# Mutations in a minibinder against a PIN-family toxin

Target, a putative PIN-family toxin component from an Omnitrophica bacterium: MKILFDANVIISGFVSQGYSFDVIKDAASKHEVYCTEYLLKETQKSLSTKFPLSREAINSIINTVKKQFIEGKTANTVEKISRDPKDDQILADAVTNDIDIIITGDKDLLELKNYKGIKIIMPKDYWKL

Starting design, a 65-residue minibinder: QRRRRSSSNAFFILIYRFLTRLKALQKLKKKLLEEFGNEEVVKAFEKLKKNAEKEFLEKIRKLQQ

Predicted structure:
Amino acid sequence: MKILFDANVIISGFVSQGYSFDVIKDAASKHEVYCTEYLLKETQKSLSTKFPLSREAINSIINTVKKQFIEGKTANTVEKISRDPKDDQILADAVTNDIDIIITGDKDLLELKNYKGIKIIMPKDYWKL
Amino acid sequence: QRRRRSSSNAFFILIYRFLTRLKALQKLKKKLLEEFGNEEVVKAFEKLKKNAEKEFLEKIRKLQQ
Repeated sequence: MKILFDANVIISGFVSQGYSFDVIKDAASKHEVYCTEYLLKETQKSLSTKFPLSREAINSIINTVKKQFIEGKTANTVEKISRDPKDDQILADAVTNDIDIIITGDKDLLELKNYKGIKIIMPKDYWKL
Repeated sequence: QRRRRSSSNAFFILIYRFLTRLKALQKLKKKLLEEFGNEEVVKAFEKLKKNAEKEFLEKIRKLQQ
């Protein structure tokens, strides 16, 4: 299956050896985990906000994520679906890359449940797949 | 093109340990600044941060092939 994590789930997996970390590990070994340029930029911004990281350290983390995941395309056309343009971009990227599942903790995305055949689930629901 | 990397967990574990160490250092810095509020606290934190980053970058480099 093709899986896309939002930036907050990726970062949560790095700072908590709990639920999100185990989900990301299992997904990377059993499924096709995608990242996009937009997702990587959002992950980079969130890392720089939450941690006192040098530019070199941030680049190393982002390059590691790129190497461990499948880099997909960022969508050129973005429909306005939600209250947050960031959520609209992740949905458009998911459609463009034929993503089967988005894994997120974002309530606005989760309320959609399904978008154009794409399932939107919490990290804990990954194990029910 | 589907690839599975058996070493993916090692990279993710290094990132996890590095970021949790930085979070702990940031909390300590905040407490020491509240208590002492001087430039020496900032300098000590920057040195500890730089050492943590050097160690992390070296370990990532060694895992690469």

The site is a hydrophobic patch around target F14, V15, F51, L53 and I61, bordered by polar residues including K25, S54 and Q68. Binder helix 1 lies across it, and helix 2 meets the stretch from target P52 to I61. All structures and binding effects here are model predictions, not experimental findings.

## Helix 2 and the hydrophobic patch

Trial 1 is E53L. Binder E53 hydrogen-bonds to the side chain and backbone of target S54 and touches A57. The mutation leaves the binder's predicted hold much looser, with no reliable placement on the target. A leucine side chain cannot form those bonds, which probably anchor helix 2.

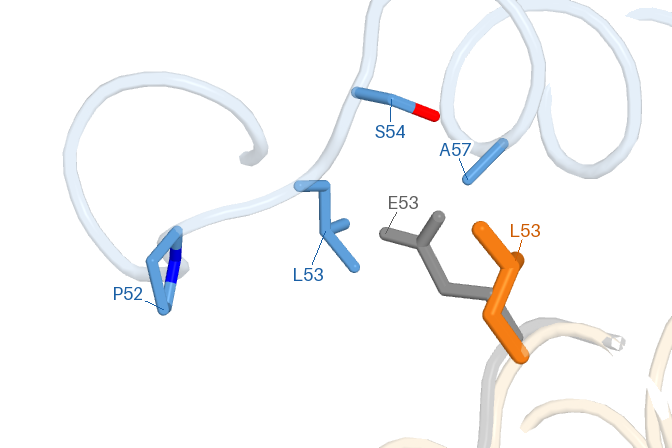
E53L near target S54 and A57, with the old side chain gray, the new one orange and target residues blue. In every panel, a dashed line is a polar contact in that particular model; the text counts only contacts that most of the models share.

Trial 2 is R4E+S8K+L19A+K49M. Binder R4 grazes target S29, S8 hydrogen-bonds to Q68, L19 sits against F14, V15, F51 and L53, and K49 touches P52. Predicted affinity falls sharply, and the binding mode becomes uncertain. Alanine may leave a cavity over the patch, although no mutation is isolated.

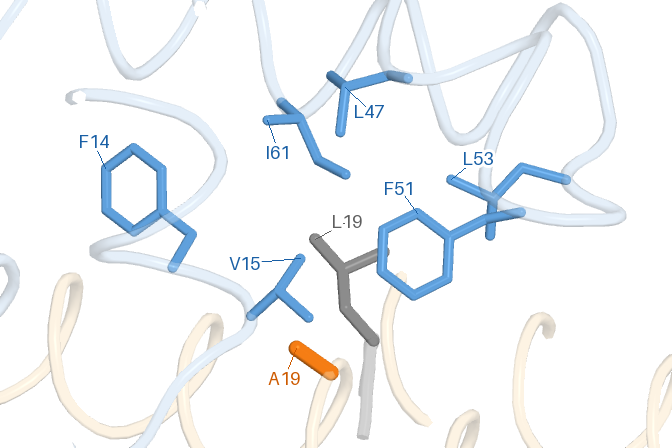
L19A among target F14, V15, F51 and L53.

Trial 3, F12H, replaces a ring lying against target F14, Q68 and F69. The modelled complex is far less stable and has no well-defined arrangement. Histidine is smaller and more polar, and likely suits these aromatic neighbours poorly.

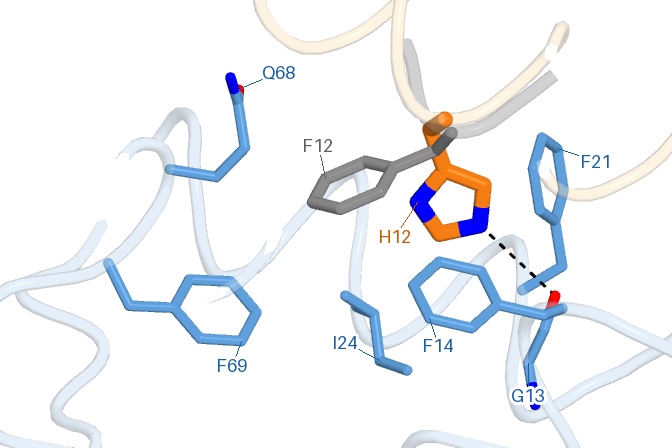
F12H near target F14, Q68 and F69.

Trial 4, F56N, removes the helix 2 ring resting on target I61. Predicted affinity is much lower, and placement is unreliable. A small amide may neither cover I61 nor support the packing between the binder's helices.

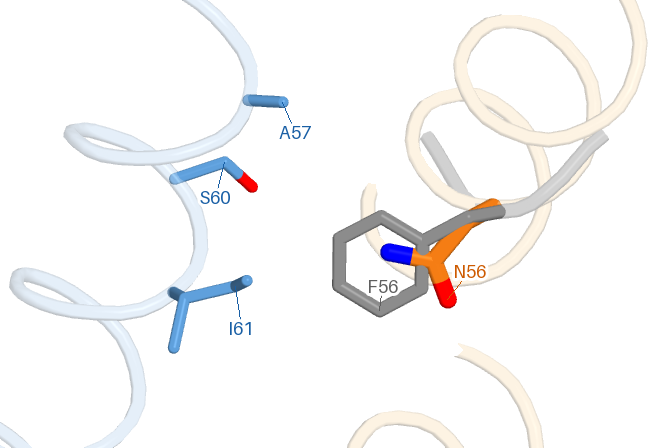
F56N beside target A57, S60 and I61.

## The N-terminal end and surrounding contacts

Trial 5 is R4Q+I60A. Binder R4 only brushes target S29, as I60 does S60 and T64. The pair loosens the predicted hold and leaves the docking uncertain. Such marginal contacts do not explain the loss.

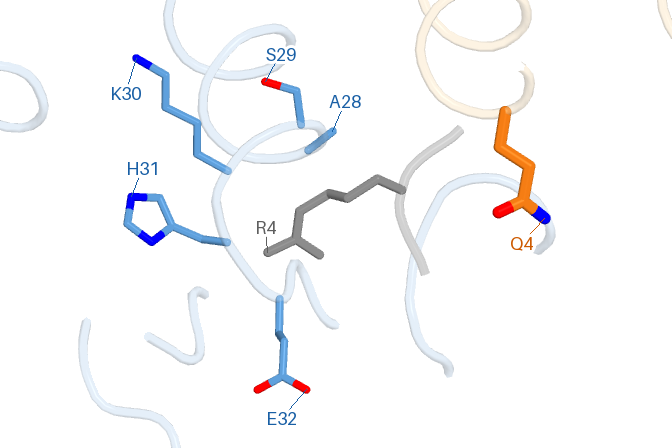
R4Q, overlaid on the earlier design's pose, near target S29 and E32.

Trial 6 is N9T+F11I+F45V+L57D. Binder N9 touches target K25, F11 touches T64, F45 grazes P52, and L57 lies against E56. Computed affinity drops steeply, with no dependable geometry. Aspartate may repel target E56, and the three β-branched residues may weaken the helices.

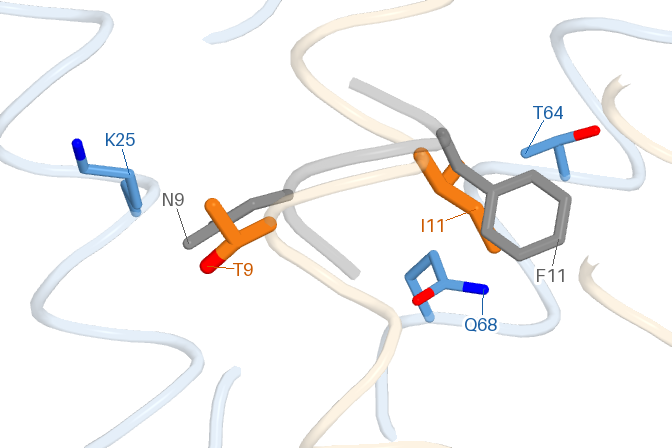
F11I and N9T near target K25, T64 and Q68.

Trial 7 is Q1E+R2A+R4K+F12Q. Binder Q1 has no lasting contact, R2 touches target E32, R4 skims S29, and F12 meets F14, Q68 and F69. The predicted complex is less stable and cannot be placed with confidence. Given trial 3, losing the F12 ring is the likeliest cause.

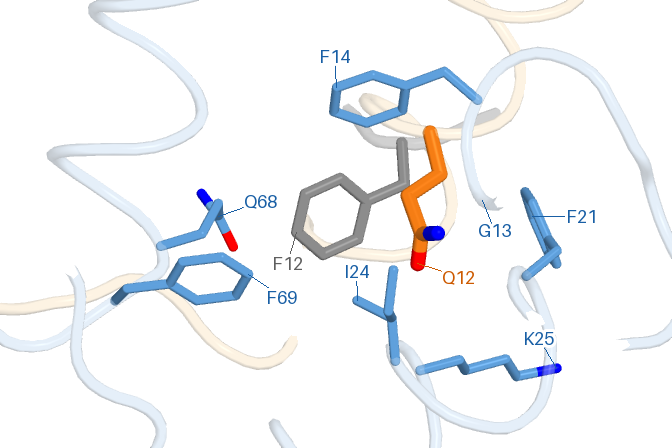
F12Q near target F14, F21, Q68 and F69.

Trial 8 is R2V+F11M+F45N+E53I. Binder R2 meets target E32, F11 meets T64, F45 grazes P52, and E53 bonds to S54. Predicted affinity is far lower, and the binding mode is unresolved. As in trial 1, a hydrocarbon side chain at binder position 53 cannot bond to target S54, which could suffice.

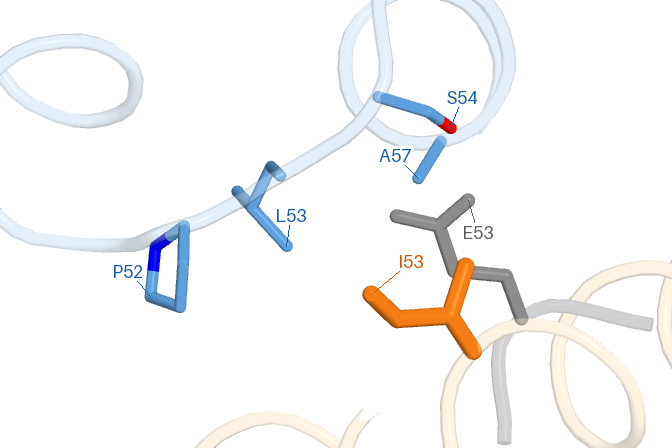
E53I beside target S54 and A57.

Trial 9 is N9D+F12S+L19E+T20Y. Binder N9 touches target K25, F12 and L19 cover the patch around F14, and T20 touches V15. The modelled hold becomes much looser, with no trustworthy placement. Removing a ring and burying a charge would both be costly, but their effects are not separated.

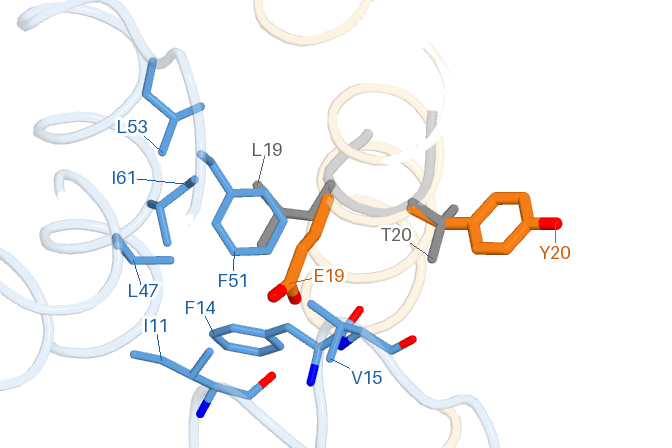
L19E and T20Y, overlaid on the earlier design's pose, near target F14, V15 and F51.

Trial 10, F11R, replaces the ring on target T64. Predicted affinity falls. Arginine still touches T64, so the contacts do not explain this; a flexible, charged chain may simply cover that surface less well.

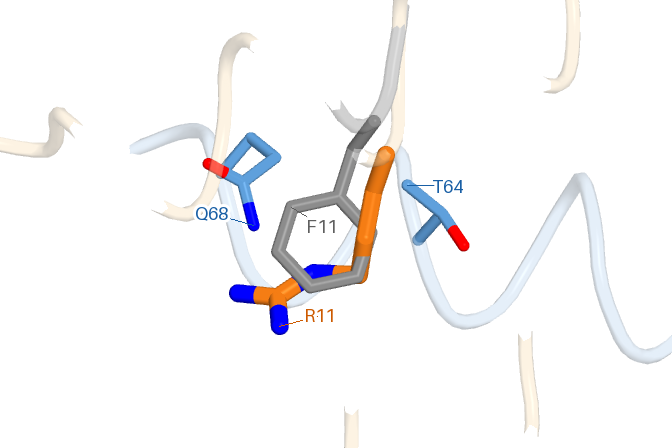
F11R beside target T64 and Q68.

Trial 11 is R2K+F45E. Binder R2 touches target E32, and F45 barely reaches P52. The modelled complex is about equally stable, and the starting design is retained. Neither new residue keeps a steady contact, suggesting that both original contacts are dispensable here.

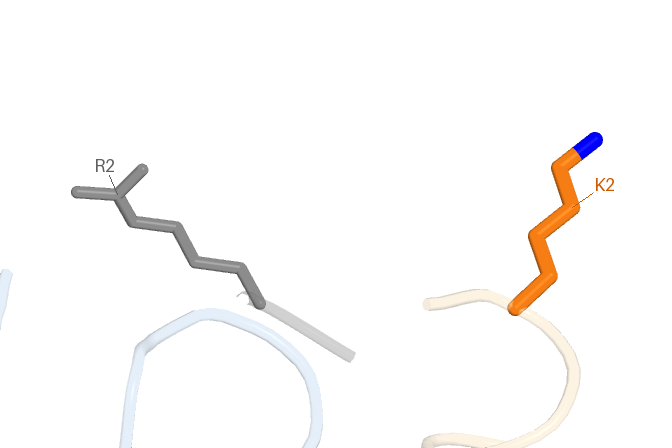
R2K, with the old binder overlaid on the new pose and no target residue near enough to draw.

## The polar rim and target loops

Trial 12 is S8T+Y16R. Binder S8 hydrogen-bonds to target Q68, while Y16 touches F14 and S16 and hydrogen-bonds to Q17. Predicted affinity is higher, and this becomes the best design so far. Binder T8 keeps the Q68 bond. R16 gives up target Q17, bonds to the S16 backbone and lies against F14 and F21. Arginine's long stem and hydrogen-bonding tip may suit this aromatic loop edge, though neither mutation is tested alone.

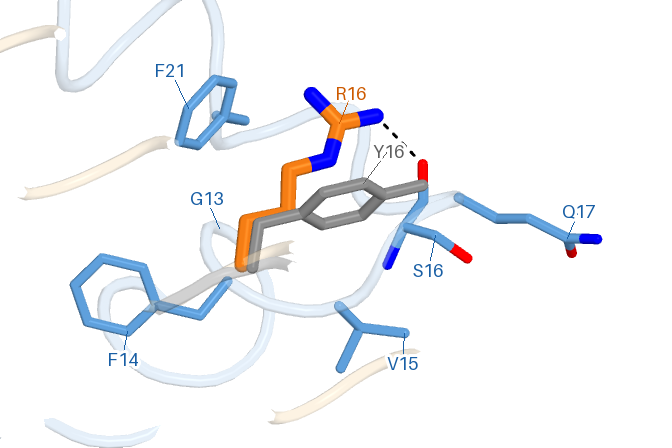
Y16R near target F14, S16, Q17 and F21.

Trial 13, K49R, alters the helix 2 lysine touching target P52. The predicted hold is tighter than in the best design so far, and the mutation is kept. R49 still touches target P52, and binder L22 now does too. The broader guanidinium group may help seat this loop between the binder's helices.

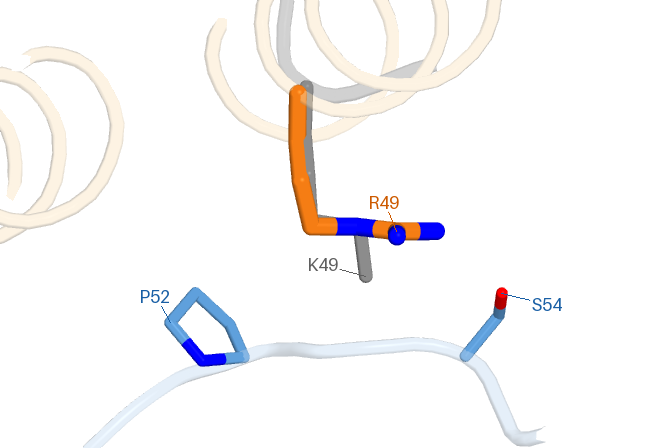
K49R beside target P52 and S54.

Trial 14 is N9F+I13D+T20R+L22I. Binder N9 now only grazes target K25, as I13 does F21 and T20 does F14 and V15; L22 rests on P52 and L53. Predicted affinity rises, and all four are carried forward. Binder F9 lies against target K25 and S29, D13 forms a salt bridge with K25, R20 bonds to the V15 backbone, and I22 adds F51. Binder R16 also bonds to the target G13 backbone, while L19 trades target L53 for L47 and I61. Turning marginal contacts into polar pairings plausibly helps, but no single mutation can be credited.

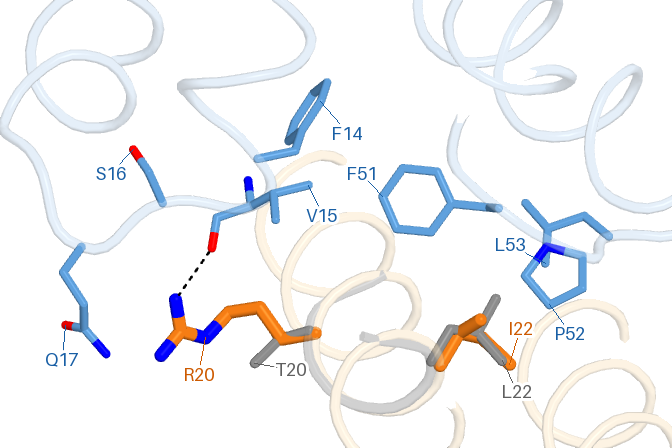
L22I and T20R near target V15, F51, P52 and L53.

## The contact face of helix 1 and its neighbours

Trial 15, F18Y, adds a hydroxyl to the ring on target L53, A57 and I61. The predicted complex is about as stable, and F18 stays. Tyrosine keeps the same partners, so the ring is probably what matters. Binder R49 and E53 lose their bonds to the target backbone without evident cost.

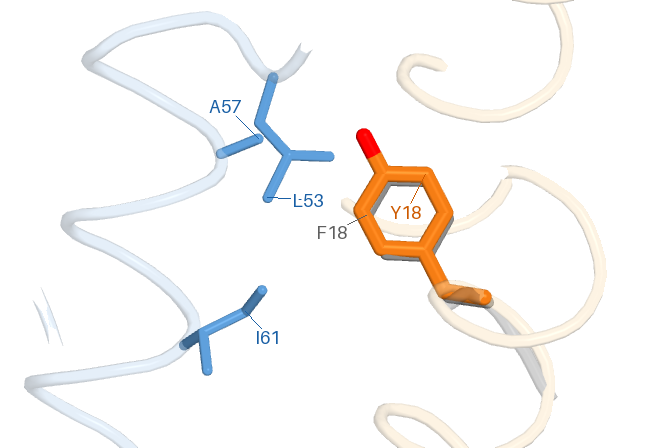
F18Y against target L53, A57 and I61.

Trial 16 is F11L+R16H+A44L+E53T. Binder F11 touches target T64 and Q68, R16 bonds to the G13 and S16 backbone, A44 has no steady contact, and E53 bonds to S54. Computed affinity is lower than for the best design so far. Binder L11 keeps its partners, L44 makes no lasting contact, H16 bonds to the target F14 backbone instead, and T53 barely reaches target S54. The shorter side chains at binder positions 16 and 53 are plausible causes.

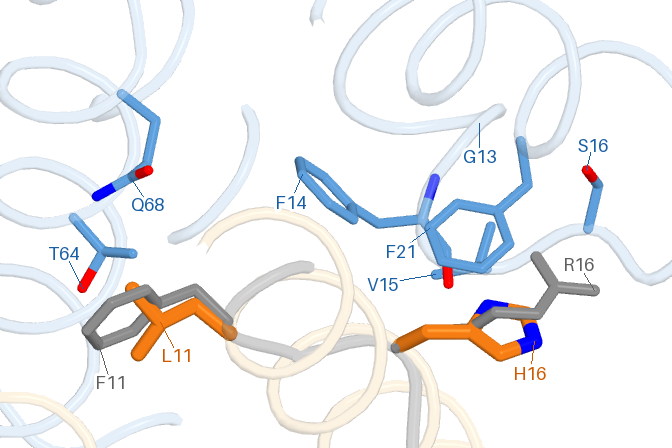
R16H and F11L near target F14, S16, F21, T64 and Q68.

Trial 17 is F11R+I15T+Q26N+E53A. Binder F11 meets target T64 and Q68, I15 meets F14, I61 and T64, Q26 touches P52, and E53 bonds to S54. The predicted hold is far looser. Binder R11 approaches the like-charged target K67, T15 loses T64, and N26 and A53 disengage. Binder R5 and T8 also lose their bonds to target S29 and Q68. Trials 1 and 10 suggest that positions 53 and 11 both contribute.

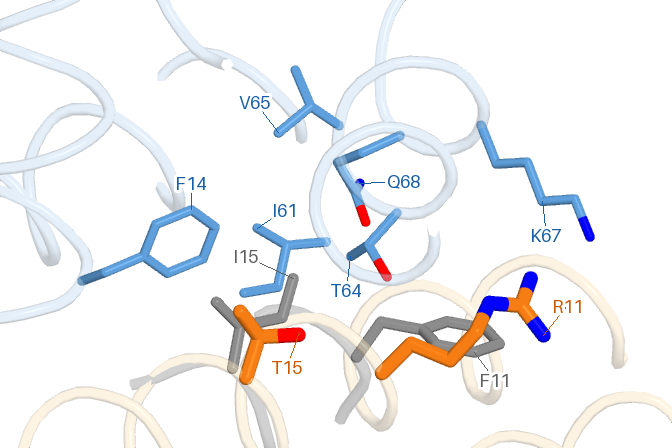
I15T and F11R near target I61, T64, K67 and Q68.

Trial 18, F9Q, replaces the ring on target K25 and S29. Predicted affinity stays about level, and F9 is retained. Glutamine touches only K25, suggesting that this rim position does not need a ring.

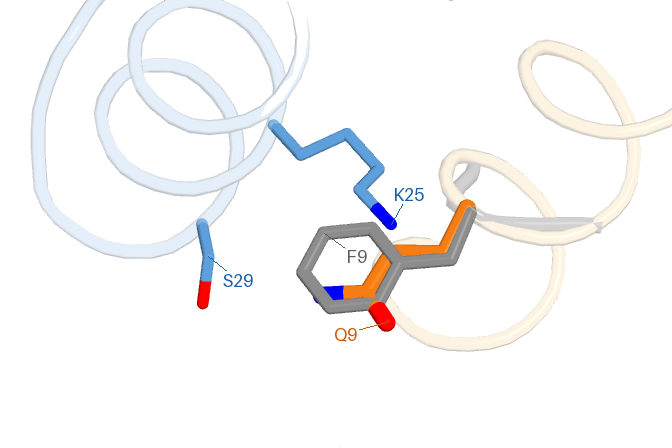
F9Q beside target K25 and S29.

## The interface as a whole

The best design overall comes from trial 14 and carries S8T+N9F+I13D+Y16R+T20R+L22I+K49R. It is predicted to bind far better than the starting design, with a confidently modelled interface.

Final design: QRRRRSSTFAFFDLIRRFLRRIKALQKLKKKLLEEFGNEEVVKAFEKLRKNAEKEFLEKIRKLQQ

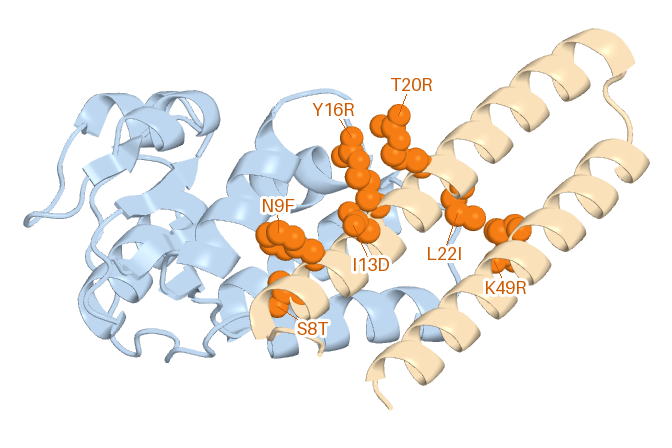
The final complex, with the target pale blue, the binder pale orange and side chains that differ from the start as orange spheres.

The predictions favor a hydrophobic center, with phenylalanine at binder positions 11, 12 and 56, an aromatic ring at 18, and aliphatic residues at 15, 19 and 22, though these last three change only alongside other mutations. Together they cover target F14, F51, L53, I61 and T64.

Around that center, the predictions favor binder E53 for hydrogen bonds to target S54, and R49 against target P52. Supported only in combination are binder R16 and R20, which bond to the target backbone from G13 to S16, D13 opposite target K25, and T8 at target Q68. Binder positions 2, 9 and 45 tolerate some change.

The predictions disfavor polar or small residues in the center, a positive charge at binder position 11 near target K67, and short or nonpolar replacements for binder E53.